User: The target is a bacterial STAS domain-containing protein, and the site is a mostly helical patch of its surface. The binder is a nanobody.

Target sequence: MEIKVYAENGRVPVTVMHVDGNIDSSTYQAFQSRAEELIEGGARYMLVDLTHTKFISSAGFRTLNVLFNKLRSLNPEANLSEEDIKKGISKGTYKSPHLKLLNLSDDVRGTFEMSGFDMFIETFKDMQTAIASF

Starting nanobody: QVQLVESGGGLVQAGGSLRLSCGASGTDIPLFLLGWYRQASGKQRELVASINHRGLTNYADSVKGRFTISRDNAKNTVYLQMNSLKPEDTAVYYCKADSILNLALGEYWGQGTQVTVSS

Here is the predicted structure of the unmutated complex.
Amino acid sequence: MEIKVYAENGRVPVTVMHVDGNIDSSTYQAFQSRAEELIEGGARYMLVDLTHTKFISSAGFRTLNVLFNKLRSLNPEANLSEEDIKKGISKGTYKSPHLKLLNLSDDVRGTFEMSGFDMFIETFKDMQTAIASF
Amino acid sequence: QVQLVESGGGLVQAGGSLRLSCGASGTDIPLFLLGWYRQASGKQRELVASINHRGLTNYADSVKGRFTISRDNAKNTVYLQMNSLKPEDTAVYYCKADSILNLALGEYWGQGTQVTVSS
Repeated sequence: MEIKVYAENGRVPVTVMHVDGNIDSSTYQAFQSRAEELIEGGARYMLVDLTHTKFISSAGFRTLNVLFNKLRSLNPEANLSEEDIKKGISKGTYKSPHLKLLNLSDDVRGTFEMSGFDMFIETFKDMQTAIASF
Repeated sequence: QVQLVESGGGLVQAGGSLRLSCGASGTDIPLFLLGWYRQASGKQRELVASINHRGLTNYADSVKGRFTISRDNAKNTVYLQMNSLKPEDTAVYYCKADSILNLALGEYWGQGTQVTVSS
């Protein structure tokens, strides 16, 4: 697994992580560590480009939840309690403003939906549309 | 503190049925991915079945058509109906609750319940 990182400027500065390879039991820690380094360095809006990722394991999706929570804690949403967010997720009215995914394969999308991330993490098939959504 | 408690294991003859139950306490489970895993002596723990918050299920090939996972969110419980049991199904069965959809990340396991299928 190899990760390229670059910045795109939309309404806010977006950190793009292009993942080449799978996020599985052998690679998820390296993915998480790289993302956490970026967050420590100031990244606040992250797009994970999965164009060259064929598989994400349960451990890989757990890493996405860790990143979701870290980005949320560093960028508190005004007047939203944890319960407000849980209710919004259940109603389909809440989406993460900080973490989004690009170019999921059919296999990855199936696992993504099985894990329930589709309820609160937006996905895109176009880079410019994704950047503009932040 | 989240706790998972399995019940329903035991000794059964081949061709028989068992229903495993896993009750959760310390959290509400509607936003959890729930699953059953098993570990036979000398083997690695393997996924048997999982069910997500929307009721979408996934099964190991070895149990498809024989086992059914279900959830009752009002009772905070997940079930595994095991039909047409074979000696190869003998294992310790573990309940798992994954709080991926909850804001507080956590993976929780039960203590396991023994299922023994005699021929």

How should I read the comparisons?

Model: All structures, and all verdicts on whether binding rises, falls or holds, are computed rather than measured. Each mutant is made from the best design so far and compared with it. Numbering is sequential along each chain, with no antibody scheme.

User: The first mutant is I100S/L105F, in the nanobody's CDR3 loop. The start has no reliable pose, so its contacts are unknown. How does binding change?

Model: The pair is predicted to erode binding. The mutant has no dependable pose either, so contacts cannot explain why.

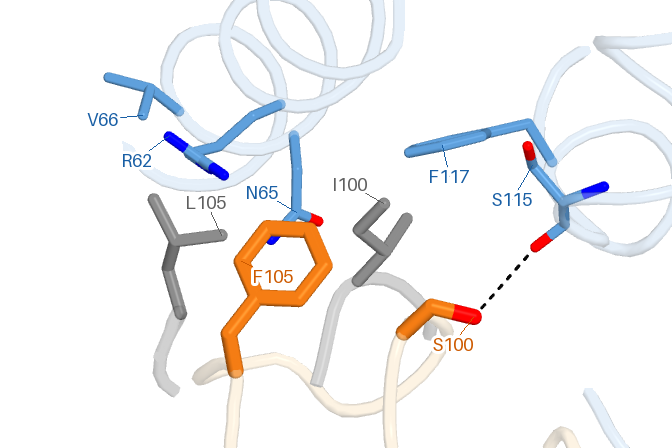
I100S/L105F is shown with target Arg62, Asn65 and Phe117, with old side chains gray, new ones orange and target residues blue. Each close-up shows one of several predicted models, with close polar atoms joined by dashes; the description keeps to bonds found in a majority of the models.

User: Is R54K/I100V/L103Y/E107Q, spanning CDR2 and CDR3, a stronger or weaker binder than the start?

Model: Weaker, by prediction, again without a trustworthy interface to inspect.

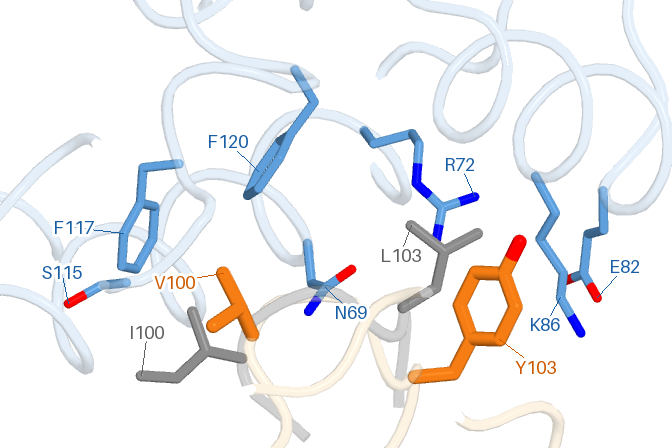
L103Y and I100V are shown with target Glu82, Lys86, Phe117 and Phe120.

User: Would T57W/I100N/L103M/E107Y, in the same loops, help or hurt the interaction?

Model: It is expected to hurt. The nanobody's placement stays uncertain, and so does the cause.

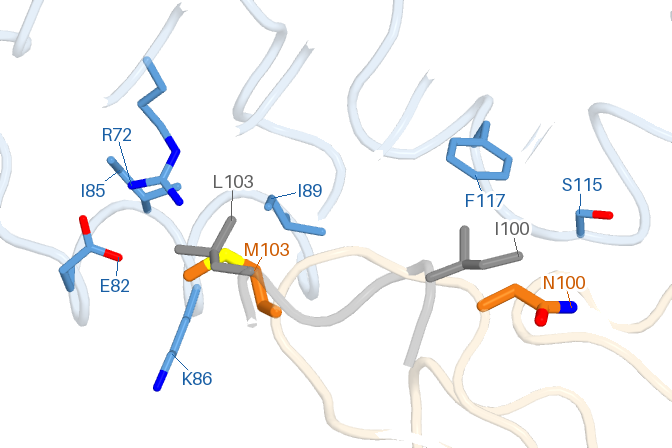
L103M and I100N appear with target Ile85, Ile89 and Phe117.

User: Is I51V/N52K/L101T/L103K, also in CDR2 and CDR3, a neutral change?

Model: No, it is predicted to be detrimental, with no settled pose to suggest a reason. The start remains the best design so far.

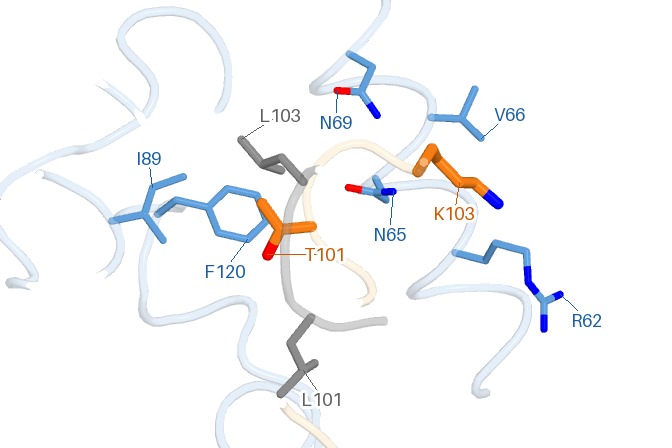
L103K and L101T appear with target Asn65, Ile89 and Phe120, the old binder laid onto the new pose.

User: Predict how P30I/N52S/I100P/N102D, across all three CDRs, affects complex formation.

Model: Complex formation is predicted to be favoured, and this becomes the best design so far. A credible pose appears. Binder Pro100 rests against target Gly116, Phe117, Met119 and Phe120, and its backbone hydrogen-bonds to target Asn65. Binder Ile30 meets target Ser90. Binder Ser52 only grazes target Glu113 and Met114, as binder Asp102 does target Asn65 and Asn69.

Proline restricts the backbone and offers a compact nonpolar ring, so it may hold CDR3 against this hydrophobic patch. The four swaps arrive together, though, and none can take sole credit.

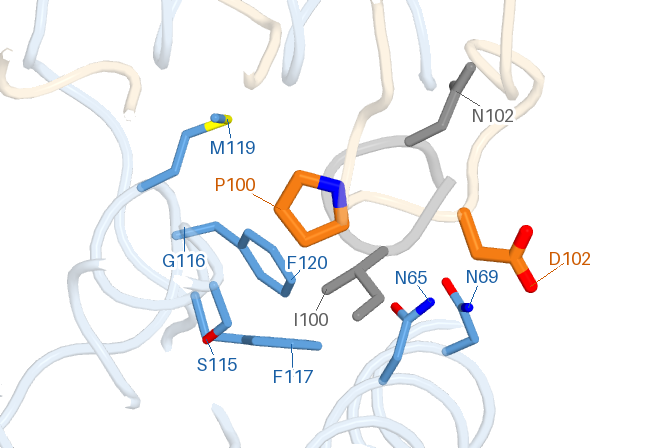
I100P and N102D are shown with target Asn65, Asn69, Phe117 and Phe120.

User: In that design, Leu33 in CDR1 touches target Ser115, and Leu101 in CDR3 nestles against target Phe68, Ile89 and Phe120. What does L33H/L101N do to binding?

Model: It sharply erodes predicted binding, and the pose is no longer reliable. A polar asparagine probably suits that greasy cluster poorly, although the histidine may contribute.

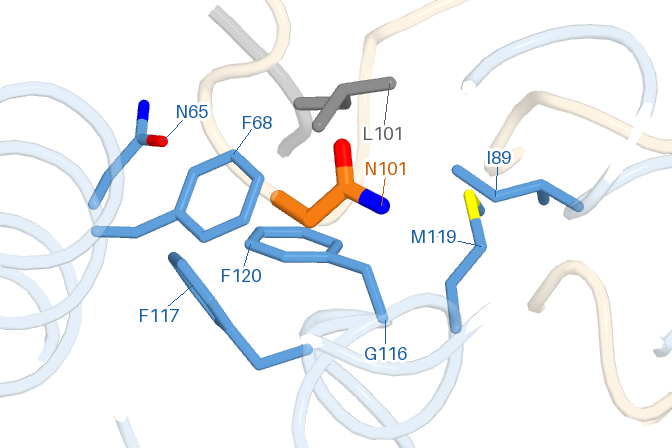
L101N appears with target Phe68, Ile89 and Phe120, the mutant laid onto the earlier design's pose.

User: Leu56 in CDR2 lies against target Glu113 and Met114, and Leu105 in CDR3 against target Lys86. Is L56V/L105D stronger or weaker than the best design so far?

Model: Much weaker in the prediction, with no clear placement. Valine has less reach than leucine, and aspartate trades nonpolar surface for charge, so lost packing is plausible. A nearby lysine does not guarantee that an acid will pay off.

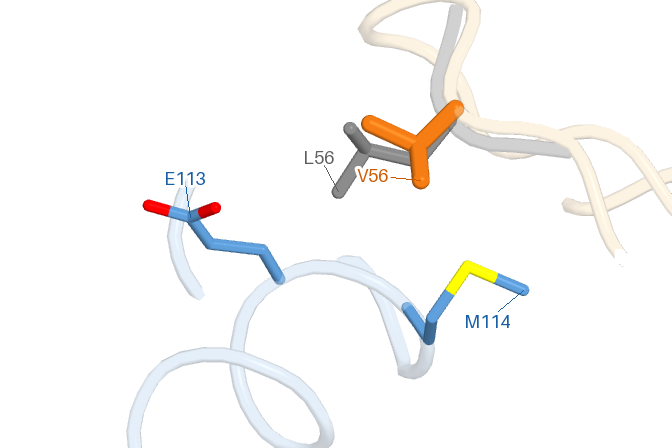
L56V is shown with target Glu113 and Met114.

User: Binder Asp28 hydrogen-bonds to target Ser90, and binder Ala104 brushes target Glu82. Would D28Y/L33F/L101F/A104S, which also replaces the leucines on target Ser115 and the Phe68 cluster, help or hurt?

Model: It is predicted to hurt badly, leaving no dependable pose. Three new aromatic rings may crowd the interface, and the aspartate's hydrogen bond may be missed.

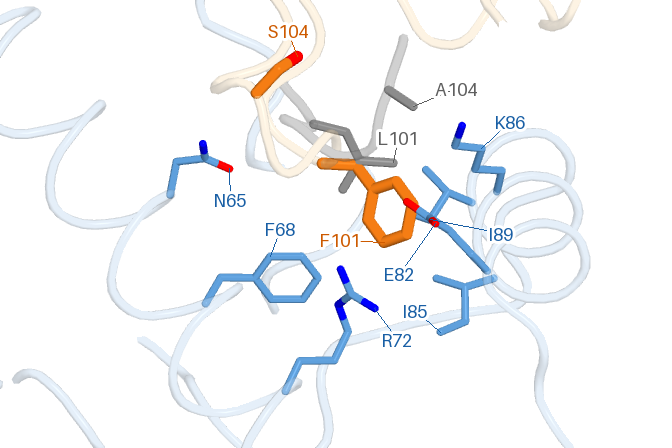
L101F and A104S appear with target Phe68, Glu82 and Ile89.

User: His53 in CDR2 contacts target Gly116, Asp118 and Met119, and Leu103 in CDR3 contacts target Glu82 and Ile85. Is H53F/L56G/L101I/L103H, which also alters the leucines on target Glu113 and Phe120, neutral?

Model: No, it is computed to be highly detrimental, and the pose becomes uncertain. Glycine removes a packing side chain, and isoleucine branches closer to the backbone than leucine. Either could spoil the fit, as could the other two swaps.

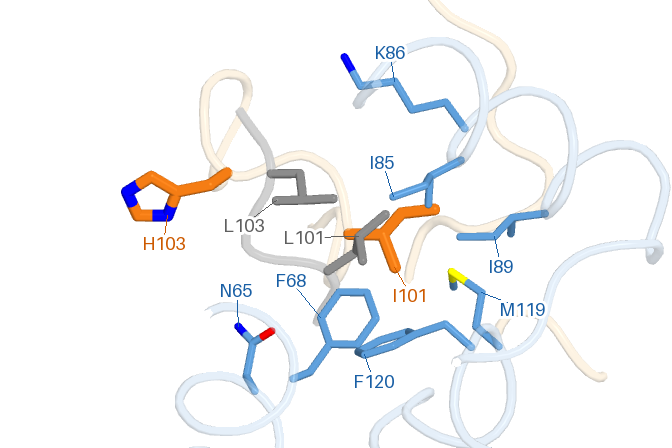
L101I and L103H appear with target Phe68, Ile85 and Ile89, the mutant laid onto the earlier design's pose.

User: S52N/P100I/D102N/G106D restores three starting residues, removing the proline on the hydrophobic patch and two glancing contacts. Binder Gly106 has no steady partner. What happens to complex formation?

Model: It is predicted to be strongly disfavoured, with no convincing pose. That fits a role for Pro100 in shaping CDR3, though losing the flexible glycine could also matter.

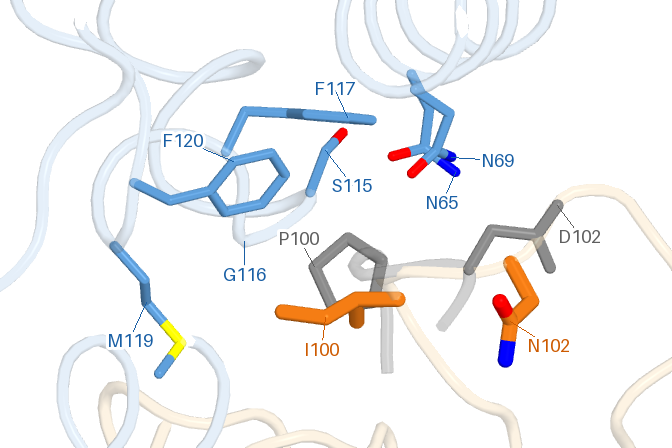
P100I and D102N are shown with target Asn65, Phe117 and Phe120.

User: Leu31 in CDR1 leans on target Lys86 and Ile89, while binder Asp102 skims target Asn65 and Asn69. Briefly, how does L31S/D102L change binding?

Model: Modelled binding drops steeply, and no firm pose remains. Serine is probably too small and polar to replace leucine's packing, but its effect cannot be separated from that of D102L.

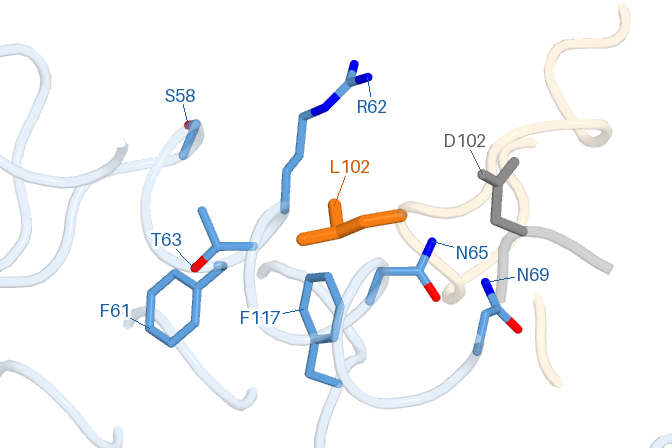
D102L appears with target Arg62, Asn65 and Asn69, the mutant laid onto the earlier design's pose.

User: Binder Leu33 sits on target Ser115, and Arg54 in CDR2 presses against target Asp118, forming a salt bridge. Is L33V/R54K stronger or weaker?

Model: Far stronger, by prediction, and it becomes the best design so far. Binder Val33 lightly touches target Met114, Ser115 and Gly116, and binder Lys54 keeps the salt bridge. Binder Leu56 loses its packing with target Met114.

A smaller residue at 33 may let the loops settle better, which fits the bulkier histidine and phenylalanine appearing in losing mutants. R54K also occurs in an earlier losing mutant, but neither swap is tested alone, and the contacts hardly explain so large a gain.

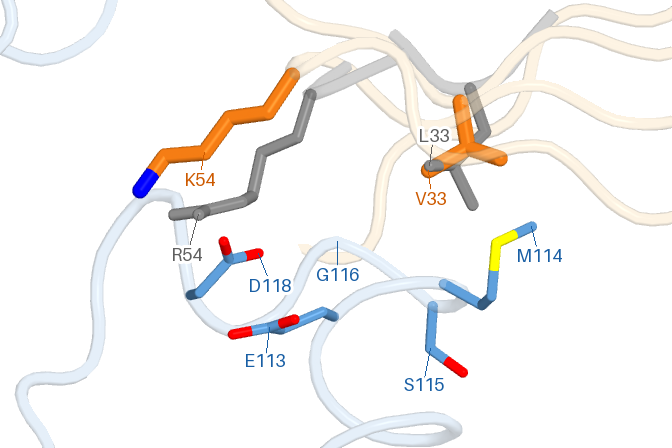
R54K and L33V are shown with target Met114, Ser115 and Asp118.

User: Now binder His53 touches target Asp118 and Met119, while binder Leu56 and Asn58 touch target Glu113 and Met114, respectively. Binder Leu101 meets target Ile89 and Phe120, with a backbone hydrogen bond to Asn65. Would H53M/L56R/N58L/L101M help or hurt?

Model: It is expected to hurt greatly, despite new contacts. Binder Arg56 forms a salt bridge with target Glu113 and reaches Met114. Binder Met101 spreads over target Phe68, Ile85, Ile89 and Phe120, and binder Lys54 gains target Met119.

However, the hydrogen bond from position 101 disappears, binder Met53 trades target Asp118 for Gly116, binder Leu58 only grazes target Met114, and binder Pro100 loses target Met119. Those losses may outweigh the gains.

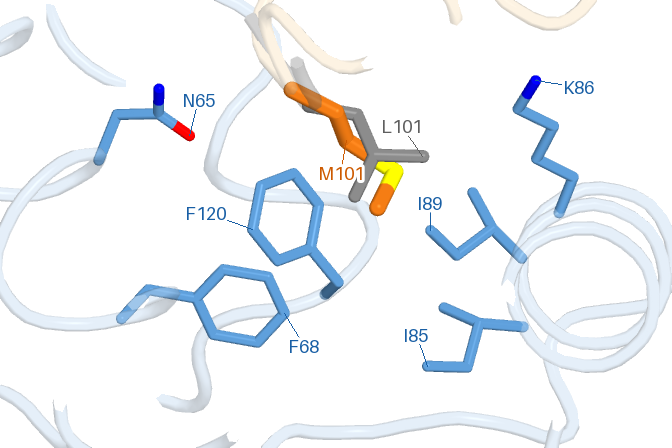
L101M is shown with target Asn65, Phe68, Ile89 and Phe120.

User: H53W/L56F/N58V/P100L changes the same CDR2 residues, plus the proline on target Phe117 and Phe120. Is it neutral?

Model: No, it is predicted to be very detrimental, and the nanobody cannot be placed with confidence. Added bulk in CDR2 and a less constrained CDR3 are both possible causes.

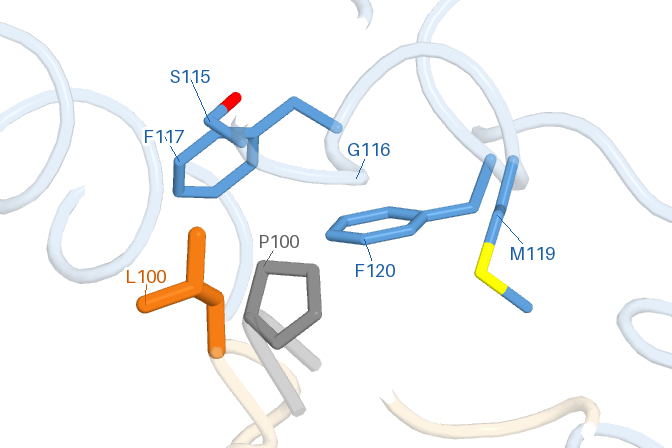
P100L appears with target Gly116, Phe117, Met119 and Phe120.

User: In the best design so far, Phe32 in CDR1 brushes target Met119, and Leu103 in CDR3 now lies against target Arg62 and Asn65. Binder Leu34 and Leu105 make no steady contact. Predict the effect of F32Y/L34M/L103W/L105N.

Model: Complex formation is predicted to be favoured, and the swaps are kept. Binder Trp103 lies against target Arg62, binder Tyr32 still just reaches target Met119, and binder Met34 and Asn105 have no steady partner. Binder Pro100 loses target Met119 here too, so that contact seems dispensable.

Tryptophan's broad ring suits packing against arginine, which may contribute. Tyrosine and histidine at 103 occur in losing mutants, though, so aromatic character is no guarantee, and the other swaps may act through loop shape.

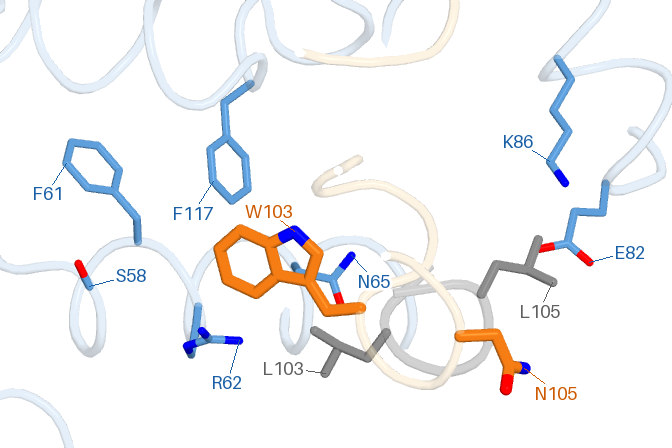
L103W and L105N are shown with target Arg62, Asn65 and Lys86.

User: Which design is best overall?

Model: The one combining P30I/N52S/I100P/N102D, L33V/R54K and F32Y/L34M/L103W/L105N. It is predicted to bind far better than the start, with a confidently modelled interface.

Final nanobody: QVQLVESGGGLVQAGGSLRLSCGASGTDIILYVMGWYRQASGKQRELVASISHKGLTNYADSVKGRFTISRDNAKNTVYLQMNSLKPEDTAVYYCKADSPLDWANGEYWGQGTQVTVSS

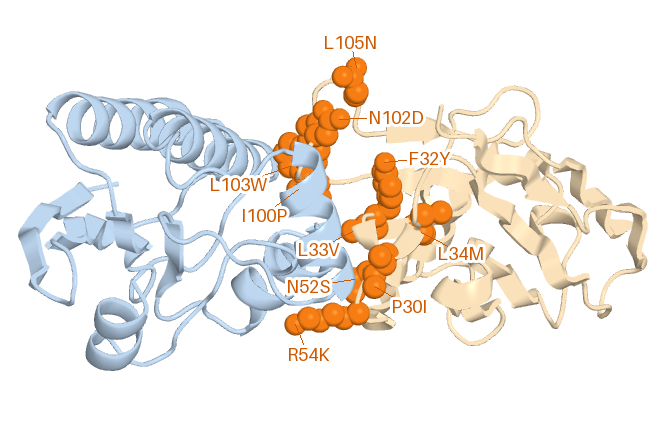
The final complex has the target in pale blue and the binder in pale orange, with side chains that differ from the start as orange spheres.

User: What does this target want from a binder?

Model: The predictions favour a compact nonpolar centre in CDR3. Proline at 100 covers target Ser115, Gly116, Phe117 and Phe120 and hydrogen-bonds through its backbone to Asn65. Leucine at 101 adds packing on target Phe120, and tryptophan at 103 meets target Arg62.

In CDR1 they favour aliphatic side chains: Ile30 on target Ser90, Leu31 on target Lys86 and Ile89, and a small Val33 on target Ser115. In CDR2, target Asp118 takes a hydrogen bond from binder His53 and a salt bridge from binder Lys54, while binder Leu56 rests on target Glu113.

They argue against replacing the binder's Pro100, Leu101, Leu31, His53 or Leu56, and against rings at 33. Every mutant combines several swaps, so these preferences remain inferences.